Biochemist: The feature that stands out on this surface is an aspartate, an acid in a loop beside a cysteine, with the start of a helix just after it. The target is a HIT domain-containing protein, and the binder is an antibody Fv.
Target sequence: MASNGEPQQDCLFCKIVAGEVPATLVRETDTTVAFRDINPQAPTHVLVIPKAHYPDAASLAAAAPEVAADVLREAGEVAALEKITPADGEGPGVGYRVVFNTGAGAGQTVFHAHAHVLGGRGLEWPPG
Starting Fv, heavy-chain and light-chain: VH: EVQLQQSGPELVKPGASVKMSCKASGYIFTYAFMHWVKQKPGQGLEWIGYIIPILELVKYNEKFKGKATLTSDKSSSTAYMELSSLTSEDSAVYYCARSDDEYYWGQGTLVTVSA VL: DIVMTQSPATLSVTPGDRVSLSCRASQSIKTHLHWYRQKSHESPRLLIKYANELASGIPSRFSGSGSGSDFTLSINSVEPEDVGVYYCQNNYTTPNTFGSGTKLEIK

Here is the predicted structure of the unmutated complex.
């Protein structure tokens, strides 16, 4: 695996970062992109990704900790834009969950680190 | 486990069209890239193109534009390739190959174009 | 289009030999190079991804090296089942061209 952050050709998210594949963008910074999940599982379902390619969150955090922090910061900014923070109200439509799936056994389907920002409805246990 | 099951061999006449299938299982079909590769008897491998099923987005090798058409059906996890205006140069084994973190290949579909 | 040049065209060896297969790209493809083996009457099988990463289920006698435009596949002790044609593939930009192959045979 090219673990130096280089884009990969057969990575859907690398192609979205490059503008080669369309996506519904929500936010963009120097190091991150946020866009809507094509198959949303909640009223808000936004993916926040590093522009650099790392296969999962642990690899990202080990290789580029400042970018990992940027992803988490941007997840919060997405929640603010989507008006799903605790400050936006009370009850099951506010509050949000940030999820990183790692490995096929946990439902990871694109091996480019990405945070799911989920909200806009009640979120329950068990988480899956 | 990932499996790609391709449709059976085709014997067709020049000028006709043929549509072959590649049924996927063991992974999330819609987000992966599905590639198609040609191999003429006794020869090397030639890349045809890929499809990204979730977007129905296709990229072709220029050599195969107008010859090959790539489609997919998400509900059946099946990718398709249609070859048109067949000539003897189209006689080959055609492979589908799933590409993400690992490459997996189907068993191939033999196409024989014979008068 | 990136041209992938493999050498030698044919390599005849004795079991136990260490062998190296060469692949050269006409321009830099960084580390985006895959190696496959195709046995007679079978589909290709991925051996090495991204120049030096061993694919799942592939024996450790296989290894890859190189970057940029010059790449090598090594087999440190050839076994009879390694007979086949070995292909390199550009995975850096489309079209994802293949080399012409190196045929490995047992003497």
């Amino acid at each position: 695996m090219a673990s130096n952050g280089e884009p990969q050709q057969d990575c859907l998210f690398c192609k979205i970062v490059a503008g080669e594949v369309p996506a519904t963008l929500v936010r963009e910074t120097d190091t991150t992109v946020a866009f809507r999940d094509i198959n949303p599982q909640a009223p808000t379902h936004v993916l926040v990704i590093p522009k650099a390619h790392y296969p999962d969150a642990a690899s990202l955090a080990a290789a580029a900790p400042e970018v990992a922090a940027d992803v988490l910061r941007e997840a919060g900014e997405v929640a603010a834009l989507e008006k799903i923070t605790p400050a936006d109200g009370e009850g099951p439509g506010v509050g949000y969950r940030v999820v990183f799936n790692t490995g096929a056994g946990a439902g990871q389907t694109v091996f480019h680190a990405h945070a799911h920002v989920l909200g806009g409805r009640g979120l329950e246990w068990p988480p899956g | 486990e990932v499996q790609l099951q391709q449709s059976g061999p085709e014997l067709v006449k020049p000028g006709a069209s043929v549509k072959m299938s590649c049924k996927a299982s063991g992974y999330i079909f819609t987000y992966a890239f599905m590639h198609w590769v040609k191999q003429k008897p006794g020869q090397g491998l030639e890349w045809i193109g890929y499809i990204i099923p979730i977007l129905e987005l296709v990229k072709y090798n220029e050599k195969f534009k107008g010859k090959a058409t790539l489609t997919s059906d998400k509900s059946s996890s099946t990718a398709y390739m249609e070859l048109s205006s067949l000539t003897s140069e189209d006689s080959a084994v055609y492979y589908c190959a799933r590409s993400d973190d690992e490459y997996y290949w189907g068993q191939g579909t033999l196409v024989t174009v014979s008068a | 289009d990136i041209v992938m040049t493999q050498s030698p065209a044919t390599l005849s060896v004795t079991p136990g030999d260490r062998v190296s297969l060469s692949c050269r790209a006409s321009q830099s493809i960084k580390t985006h190079l895959h190696w496959y083996r195709q046995k007679s009457h079978e589909s290709p099988r991925l051996l090495i991804k991204y120049a030096n990463e061993l694919a799942s289920g592939i024996p450790s006698r296989f290894s890859g090296s190189g970057s940029g435009s010059d790449f090598t596949l090594s087999i440190n002790s050839v076994e009879p089942e390694d007979v086949g044609v070995y292909y390199c593939q550009n995975n850096y930009t489309t079209p994802n061209t293949f080399g012409s192959g190196t045929k490995l045979e047992i003497k």
How does the Fv meet that aspartate?

Structural biologist: The aspartate is target D10. Heavy-chain H35, S99 and Y103 all hydrogen-bond to it, and heavy-chain F33 lies across D10, C11, L12 and K15. Around that centre, heavy-chain Y31 reaches N39 and V110, I54 and L55 cover I38 and V21, and light-chain Y50 holds Q8. Binder residues are numbered sequentially along each chain. Nothing here was tested at the bench: the structures and all effects on binding come from a model's predictions.

Biochemist: Take two substitutions together, heavy-chain L55→I in CDR-H2 and light-chain Y50→E in CDR-L2. The starting design is the incumbent.

Structural biologist: The predicted effect is close to nil, so the incumbent stays. I55 still packs against target V21, as L55 did. E50 has little contact with Q8, where Y50 had both packing and a hydrogen bond, and light-chain E53 loses its contacts with M1 and A2. Swapping one branched aliphatic for another probably costs little, but the pair doesn't separate the two effects.

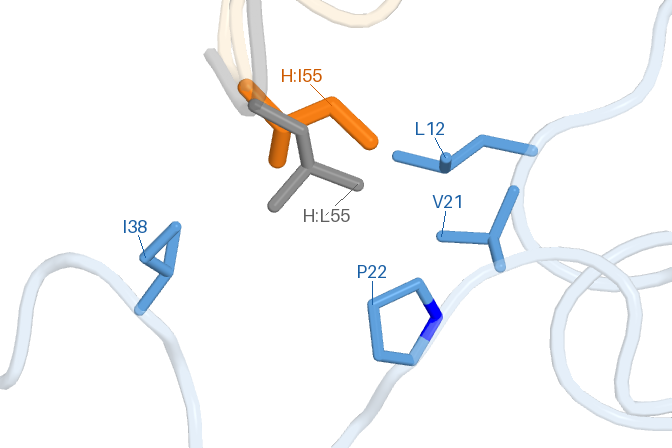
Heavy-chain L55→I near target L12, V21, P22 and I38, with the old side chain in gray, the new one in orange and the target in blue. Here and below, any dashes link polar atoms that lie close in one sampled model; some don't hold up in repeat predictions, and the text doesn't count them.

Biochemist: Next, heavy-chain Y31→Q in CDR-H1 with light-chain N96→Y in CDR-L3. Y31 hydrogen-bonds to N39 and packs on V110; N96 only grazes Q9.

Structural biologist: This variant ranks lower, and the incumbent is kept. The model doesn't place either new side chain reliably, so there are no new contacts to read. Glutamine is polar but has no aromatic ring to lay against V110, which may contribute. The N96 substitution could share the blame.

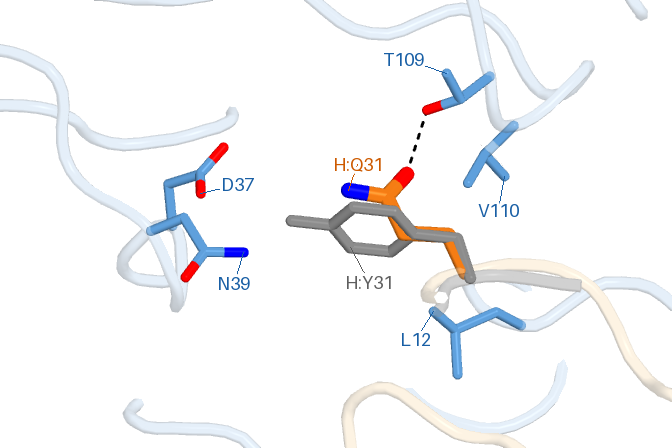
Heavy-chain Y31→Q near target L12, D37, N39, T109 and V110.

Biochemist: Now the centre of the site: heavy-chain F33→K in CDR-H1, plus L57→A at the edge of CDR-H2, where L57 lightly touches V21 and P22. Lysine would bring a positive charge towards D10.

Structural biologist: It is predicted to bind far more weakly, so F33 and L57 stay. The pose is too uncertain to say where K33 goes. A likely reason is the lost aromatic surface over C11 and L12, which a charge near D10 doesn't appear to repay, although L57→A came along too.

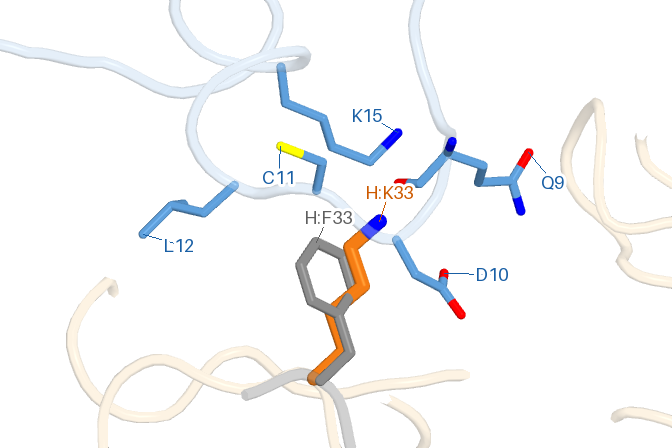
Heavy-chain F33→K, laid onto the earlier design's pose, near target Q9, D10, C11, L12 and K15.

Biochemist: What about heavy-chain F33→Y alone? It keeps the ring and adds one hydroxyl.

Structural biologist: Again the variant ranks far lower, and the incumbent holds. Only one group has changed, so the penalty belongs to it. The model gives no dependable position for Y33, but the inference is that this spot has no good place for an extra polar group.

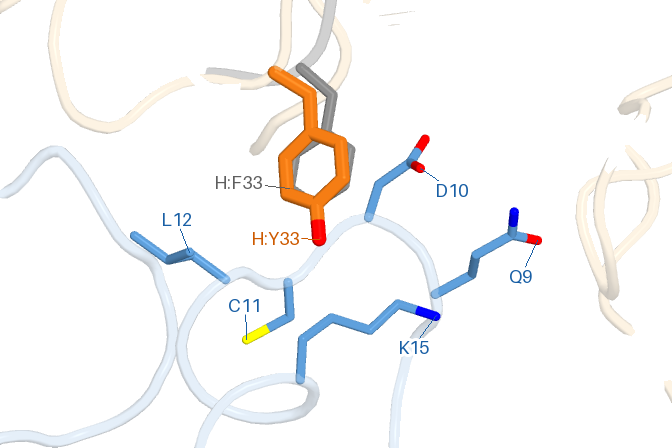
Heavy-chain F33→Y near target Q9, D10, C11, L12 and K15.

Biochemist: Three substitutions at once: heavy-chain Y50→R in CDR-H2, light-chain Y50→K in CDR-L2 and light-chain N91→F in CDR-L3. In the incumbent, heavy-chain Y50 grazes K15, light-chain Y50 holds Q8, and N91 lies near Q9 and D10.

Structural biologist: Together they are predicted to weaken binding, and none is carried forward. The interface isn't modelled with confidence, so the loss can't be assigned. One plausible contributor is R50, which would put a positive charge near the positive K15.

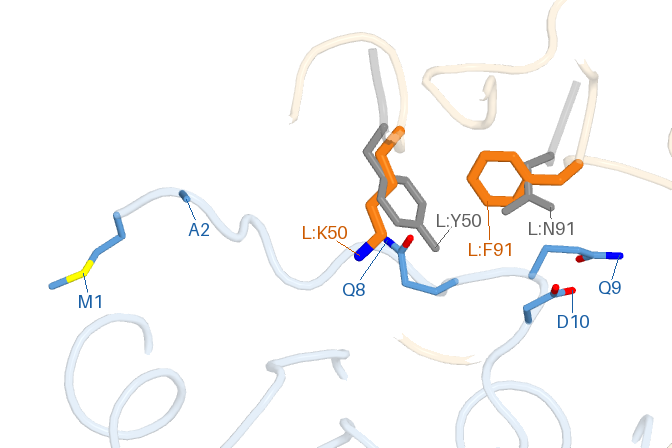
Light-chain Y50→K and N91→F near target M1, A2, Q8, Q9 and D10.

Biochemist: Back to heavy-chain F33, this time F33→E on its own.

Structural biologist: The predicted effect is strongly negative, and F33 remains. No trustworthy placement emerges for E33. Glutamate gives up the aromatic surface and carries the same charge as D10, so both greasy contact and electrostatics probably suffer.

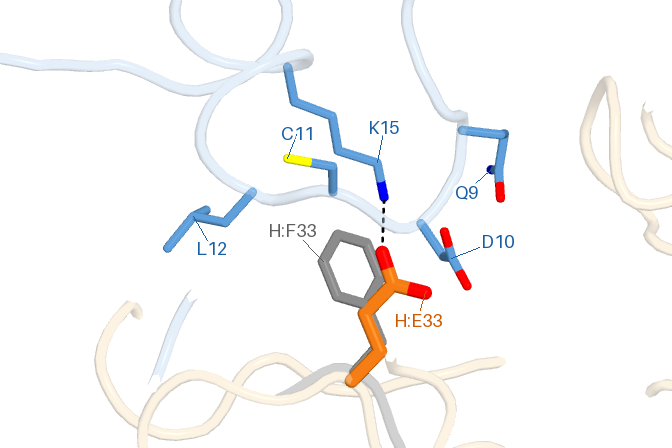
Heavy-chain F33→E near target Q9, D10, C11, L12 and K15.

Biochemist: Consider heavy-chain I28→G, also in CDR-H1. I28 packs on target T109, and glycine has no side chain to do so.

Structural biologist: This one is predicted to bind more tightly, and G28 enters the incumbent. The contact list alone doesn't explain it: the T109 packing goes, and so do light-chain E53's contacts with M1 and A2. Heavy-chain Y27 next door does now pack on G107 and T109, so perhaps the smaller residue gives that tyrosine room.

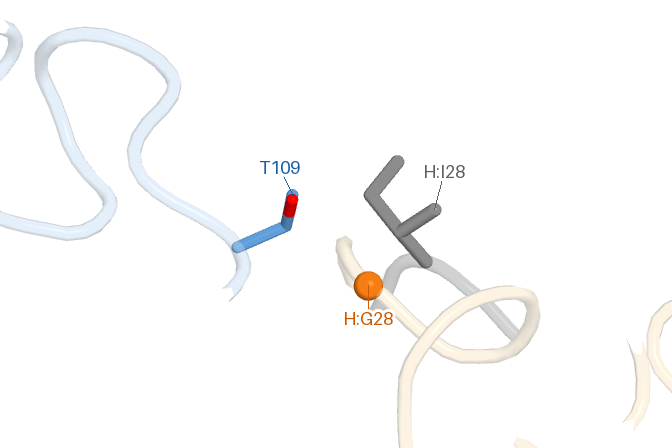
Heavy-chain I28→G near target T109.

Biochemist: With G28 in place, try heavy-chain F33→I, L57→R and S99→L together. S99, in CDR-H3, packs on D10 and hydrogen-bonds to it.

Structural biologist: The variant ranks far lower, so the incumbent is unchanged. The predicted pose is again too unsure to show new contacts. I33 is greasy but not aromatic, and L99 cannot hydrogen-bond to D10 through its side chain; either could matter, and the trio doesn't say which.

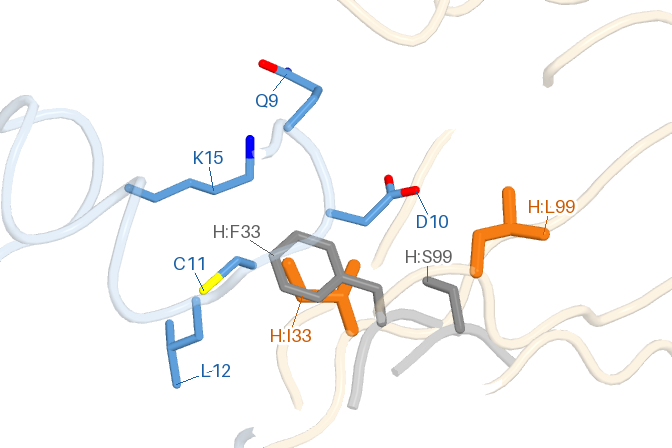
Heavy-chain F33→I and S99→L near target Q9, D10, C11, L12 and K15.

Biochemist: Light-chain Y50→L, alone?

Structural biologist: No real change is predicted, and Y50 stays. The tyrosine's packing and hydrogen bond at Q8 vanish, while L50 packs on A2 instead. Presumably the new greasy contact roughly offsets the old polar one.

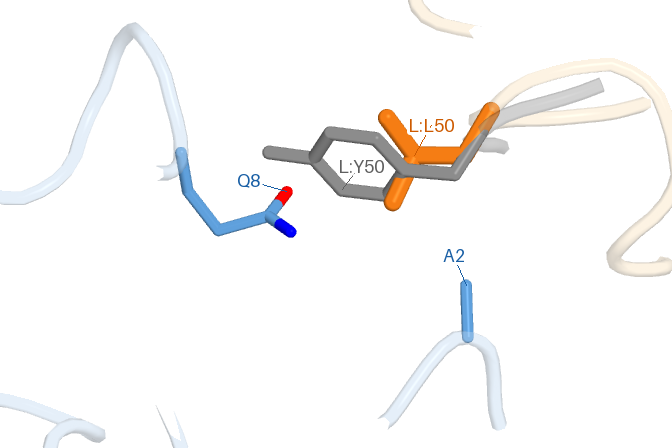
Light-chain Y50→L near target A2 and Q8.

Biochemist: Then heavy-chain Y27→N in CDR-H1 with light-chain N96→K in CDR-L3. Y27 packs on G107 and T109, and N96 now hydrogen-bonds to Q9.

Structural biologist: The variant ranks level with the incumbent, which stays. N27 makes only slight contact with A104 and T109, and heavy-chain Y31 loses T109. On the other side, K96 forms a salt bridge with D10. A gain there may be masking a loss at 27, but the pair can't prove it.

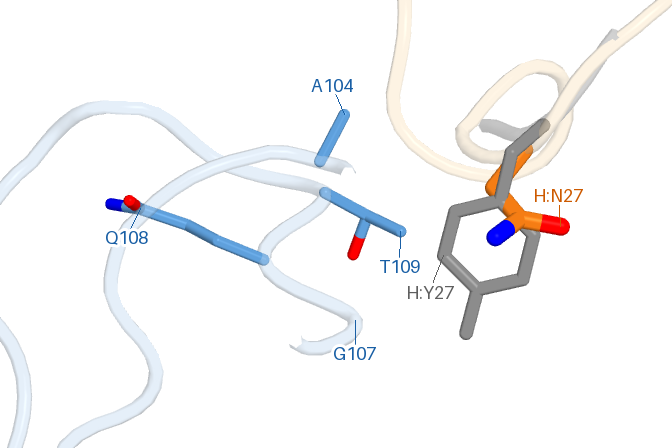
Heavy-chain Y27→N near target A104, G107, Q108 and T109.

Biochemist: Another trio: heavy-chain L55→N, heavy-chain Y103→G in CDR-H3 and light-chain Y50→V.

Structural biologist: This combination is predicted to bind more weakly, and the incumbent is retained. N55 and V50 keep only faint contact with V21 and Q8, G103 no longer hydrogen-bonds to D10, and heavy-chain D101 comes off F111. Y31 and I54 pick up L12, evidently not enough to compensate. The missing D10 bond is a reasonable suspect, not an isolated cause.

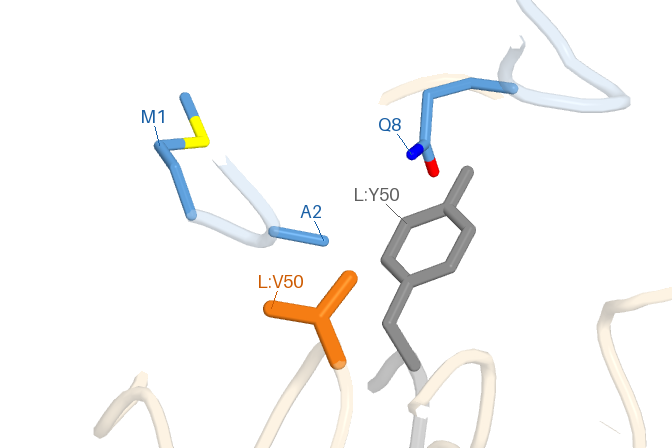
Light-chain Y50→V near target M1, A2 and Q8.

Biochemist: Heavy-chain L55→N by itself, then.

Structural biologist: It comes out about even with the incumbent, so L55 remains. N55 only skims V21 and P22, whereas L55 packs on V21, but Y31 gains contact with L12. That new greasy contact may balance the loss.

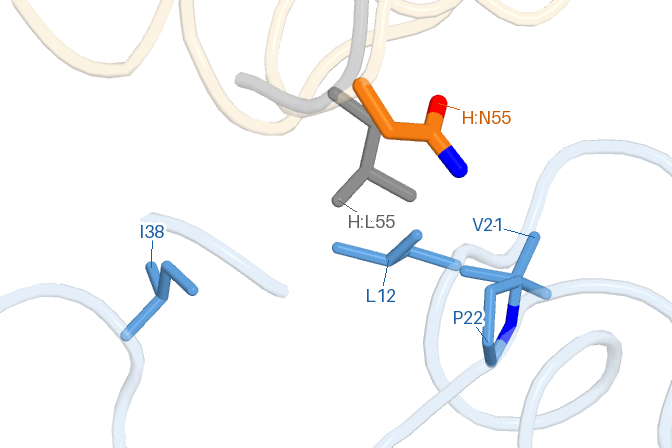
Heavy-chain L55→N near target L12, V21, P22 and I38.

Biochemist: Next come heavy-chain A32→S in CDR-H1, which doesn't touch the target, and two in CDR-L3: light-chain N91→D and N96→T.

Structural biologist: The predicted effect is negligible, and none is adopted. D91 sits near D10 with the same charge, and T96 drops the hydrogen bond to Q9. Both look unfavourable, yet light-chain E53 regains M1, which might offset them.

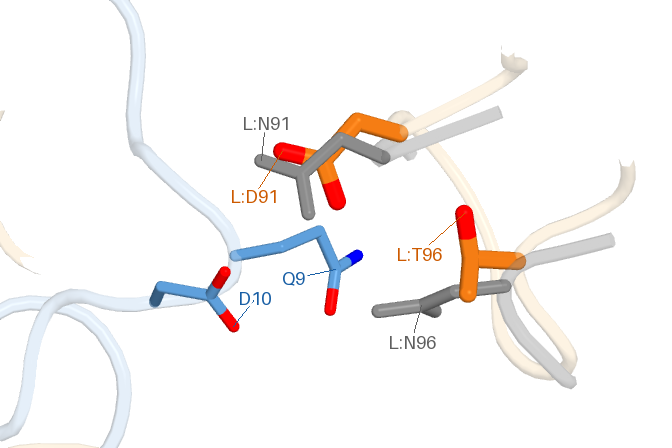
Light-chain N91→D and N96→T near target Q9 and D10.

Biochemist: Now heavy-chain D100→N in CDR-H3 with light-chain N91→K. Both positions lie near D10.

Structural biologist: The pair is predicted to strengthen binding, and both substitutions join G28 in the incumbent. N100 hydrogen-bonds to the backbone of T109 and packs on F111, while K91 forms a salt bridge with D10. The common thread is probably charge: one acid leaves the neighbourhood of an acid, and a base arrives. How the gain divides is unknown.

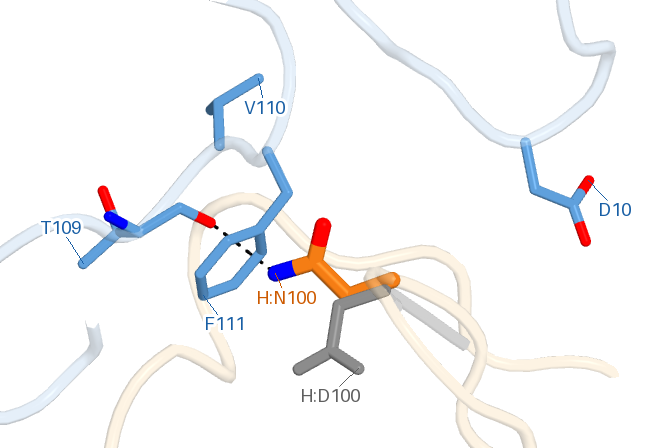
Heavy-chain D100→N near target D10, T109, V110 and F111.

Biochemist: Two acid-for-acid swaps follow, heavy-chain E56→D in CDR-H2 and D101→E in CDR-H3.

Structural biologist: They leave the predicted ranking essentially where it was, and neither is kept. Residue 56 has no steady target contact before or after, and 101 packs on F111 either way. With charge and contacts preserved, a flat result is unsurprising.

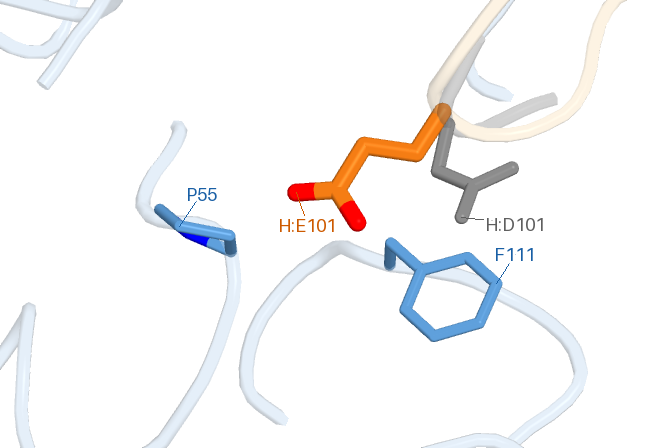
Heavy-chain D101→E near target P55 and F111.

Biochemist: Heavy-chain Y27→K and S99→R would add two positive charges. Y27 currently packs on A104, T109 and F111.

Structural biologist: The variant ranks lower, so Y27 and S99 stay. K27 finds no lasting partner, and N100 loses its hydrogen bond to T109. R99 still packs on D10 but hydrogen-bonds to Q8 instead. Losing the aromatic ring at 27 may hurt, though R99 is a confounder.

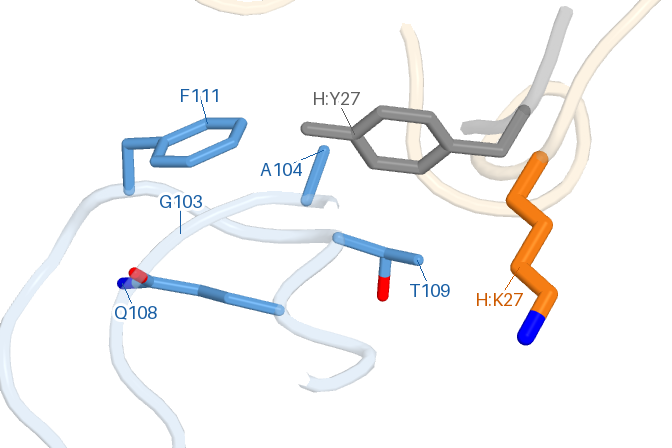
Heavy-chain Y27→K near target G103, A104, Q108, T109 and F111.

Biochemist: And heavy-chain L55→V, D101→E and E102→N, the last in CDR-H3 without a steady target contact?

Structural biologist: Together they are predicted to bind more tightly, and all three are carried forward. V55 still packs on V21, E101 still packs on F111, and N102 touches nothing steadily. The one visible gain is I54 reaching L12, perhaps because the smaller V55 allows it. The contacts don't settle which substitution matters.

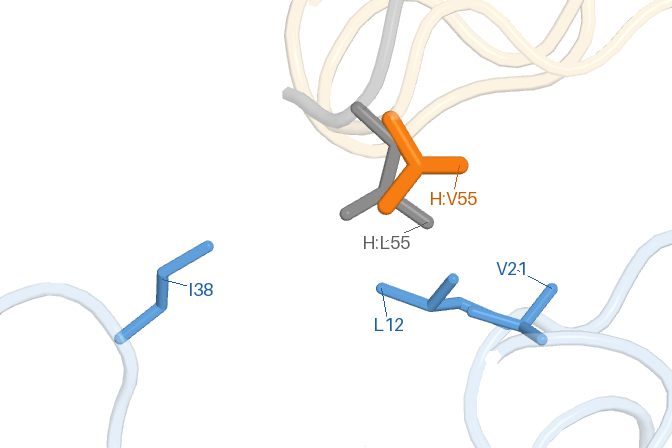
Heavy-chain L55→V near target L12, V21 and I38.

Biochemist: So where does the incumbent finish?

Structural biologist: That last variant is the overall best: the starting Fv with heavy-chain I28→G, L55→V, D100→N, D101→E and E102→N, and light-chain N91→K. It ranks far higher than the start, with moderate confidence in its predicted interface.
Final Fv, heavy-chain and light-chain: VH: EVQLQQSGPELVKPGASVKMSCKASGYGFTYAFMHWVKQKPGQGLEWIGYIIPIVELVKYNEKFKGKATLTSDKSSSTAYMELSSLTSEDSAVYYCARSNENYYWGQGTLVTVSA VL: DIVMTQSPATLSVTPGDRVSLSCRASQSIKTHLHWYRQKSHESPRLLIKYANELASGIPSRFSGSGSGSDFTLSINSVEPEDVGVYYCQNKYTTPNTFGSGTKLEIK

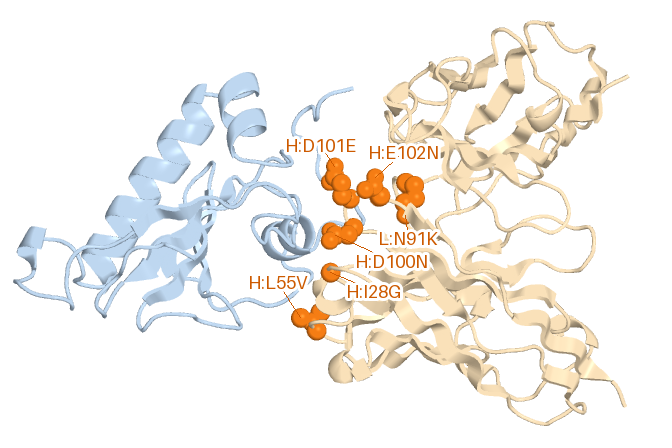
The whole final complex, with the target in pale blue, the binder in pale orange and the side chains that differ from the start as orange spheres.

Biochemist: What does this target want from a binder?

Structural biologist: The predictions favor phenylalanine at heavy-chain 33, over D10, C11, L12 and K15. Tyrosine and glutamate alone each rank far lower there, and lysine and isoleucine do so in combinations. Around D10, they favor hydrogen-bonding groups such as H35 and S99, and a positive charge at light-chain 91, though K91 was only seen together with N100. Avoid crowding D10 with more acids; D91 brought no gain.

Biochemist: And the rim?

Structural biologist: Aromatics at heavy-chain 27 and 31 suit the A104 to V110 stretch, with Y31 also bonding to N39, but their replacements always came with other changes. Glycine at 28 is favored on its own evidence. Heavy-chain 55 needs only something modest near V21: asparagine is tolerated, and valine appears in the best design. Light-chain 50 is forgiving too, since leucine matches tyrosine. The thing to avoid most is disturbing F33, even by a single hydroxyl.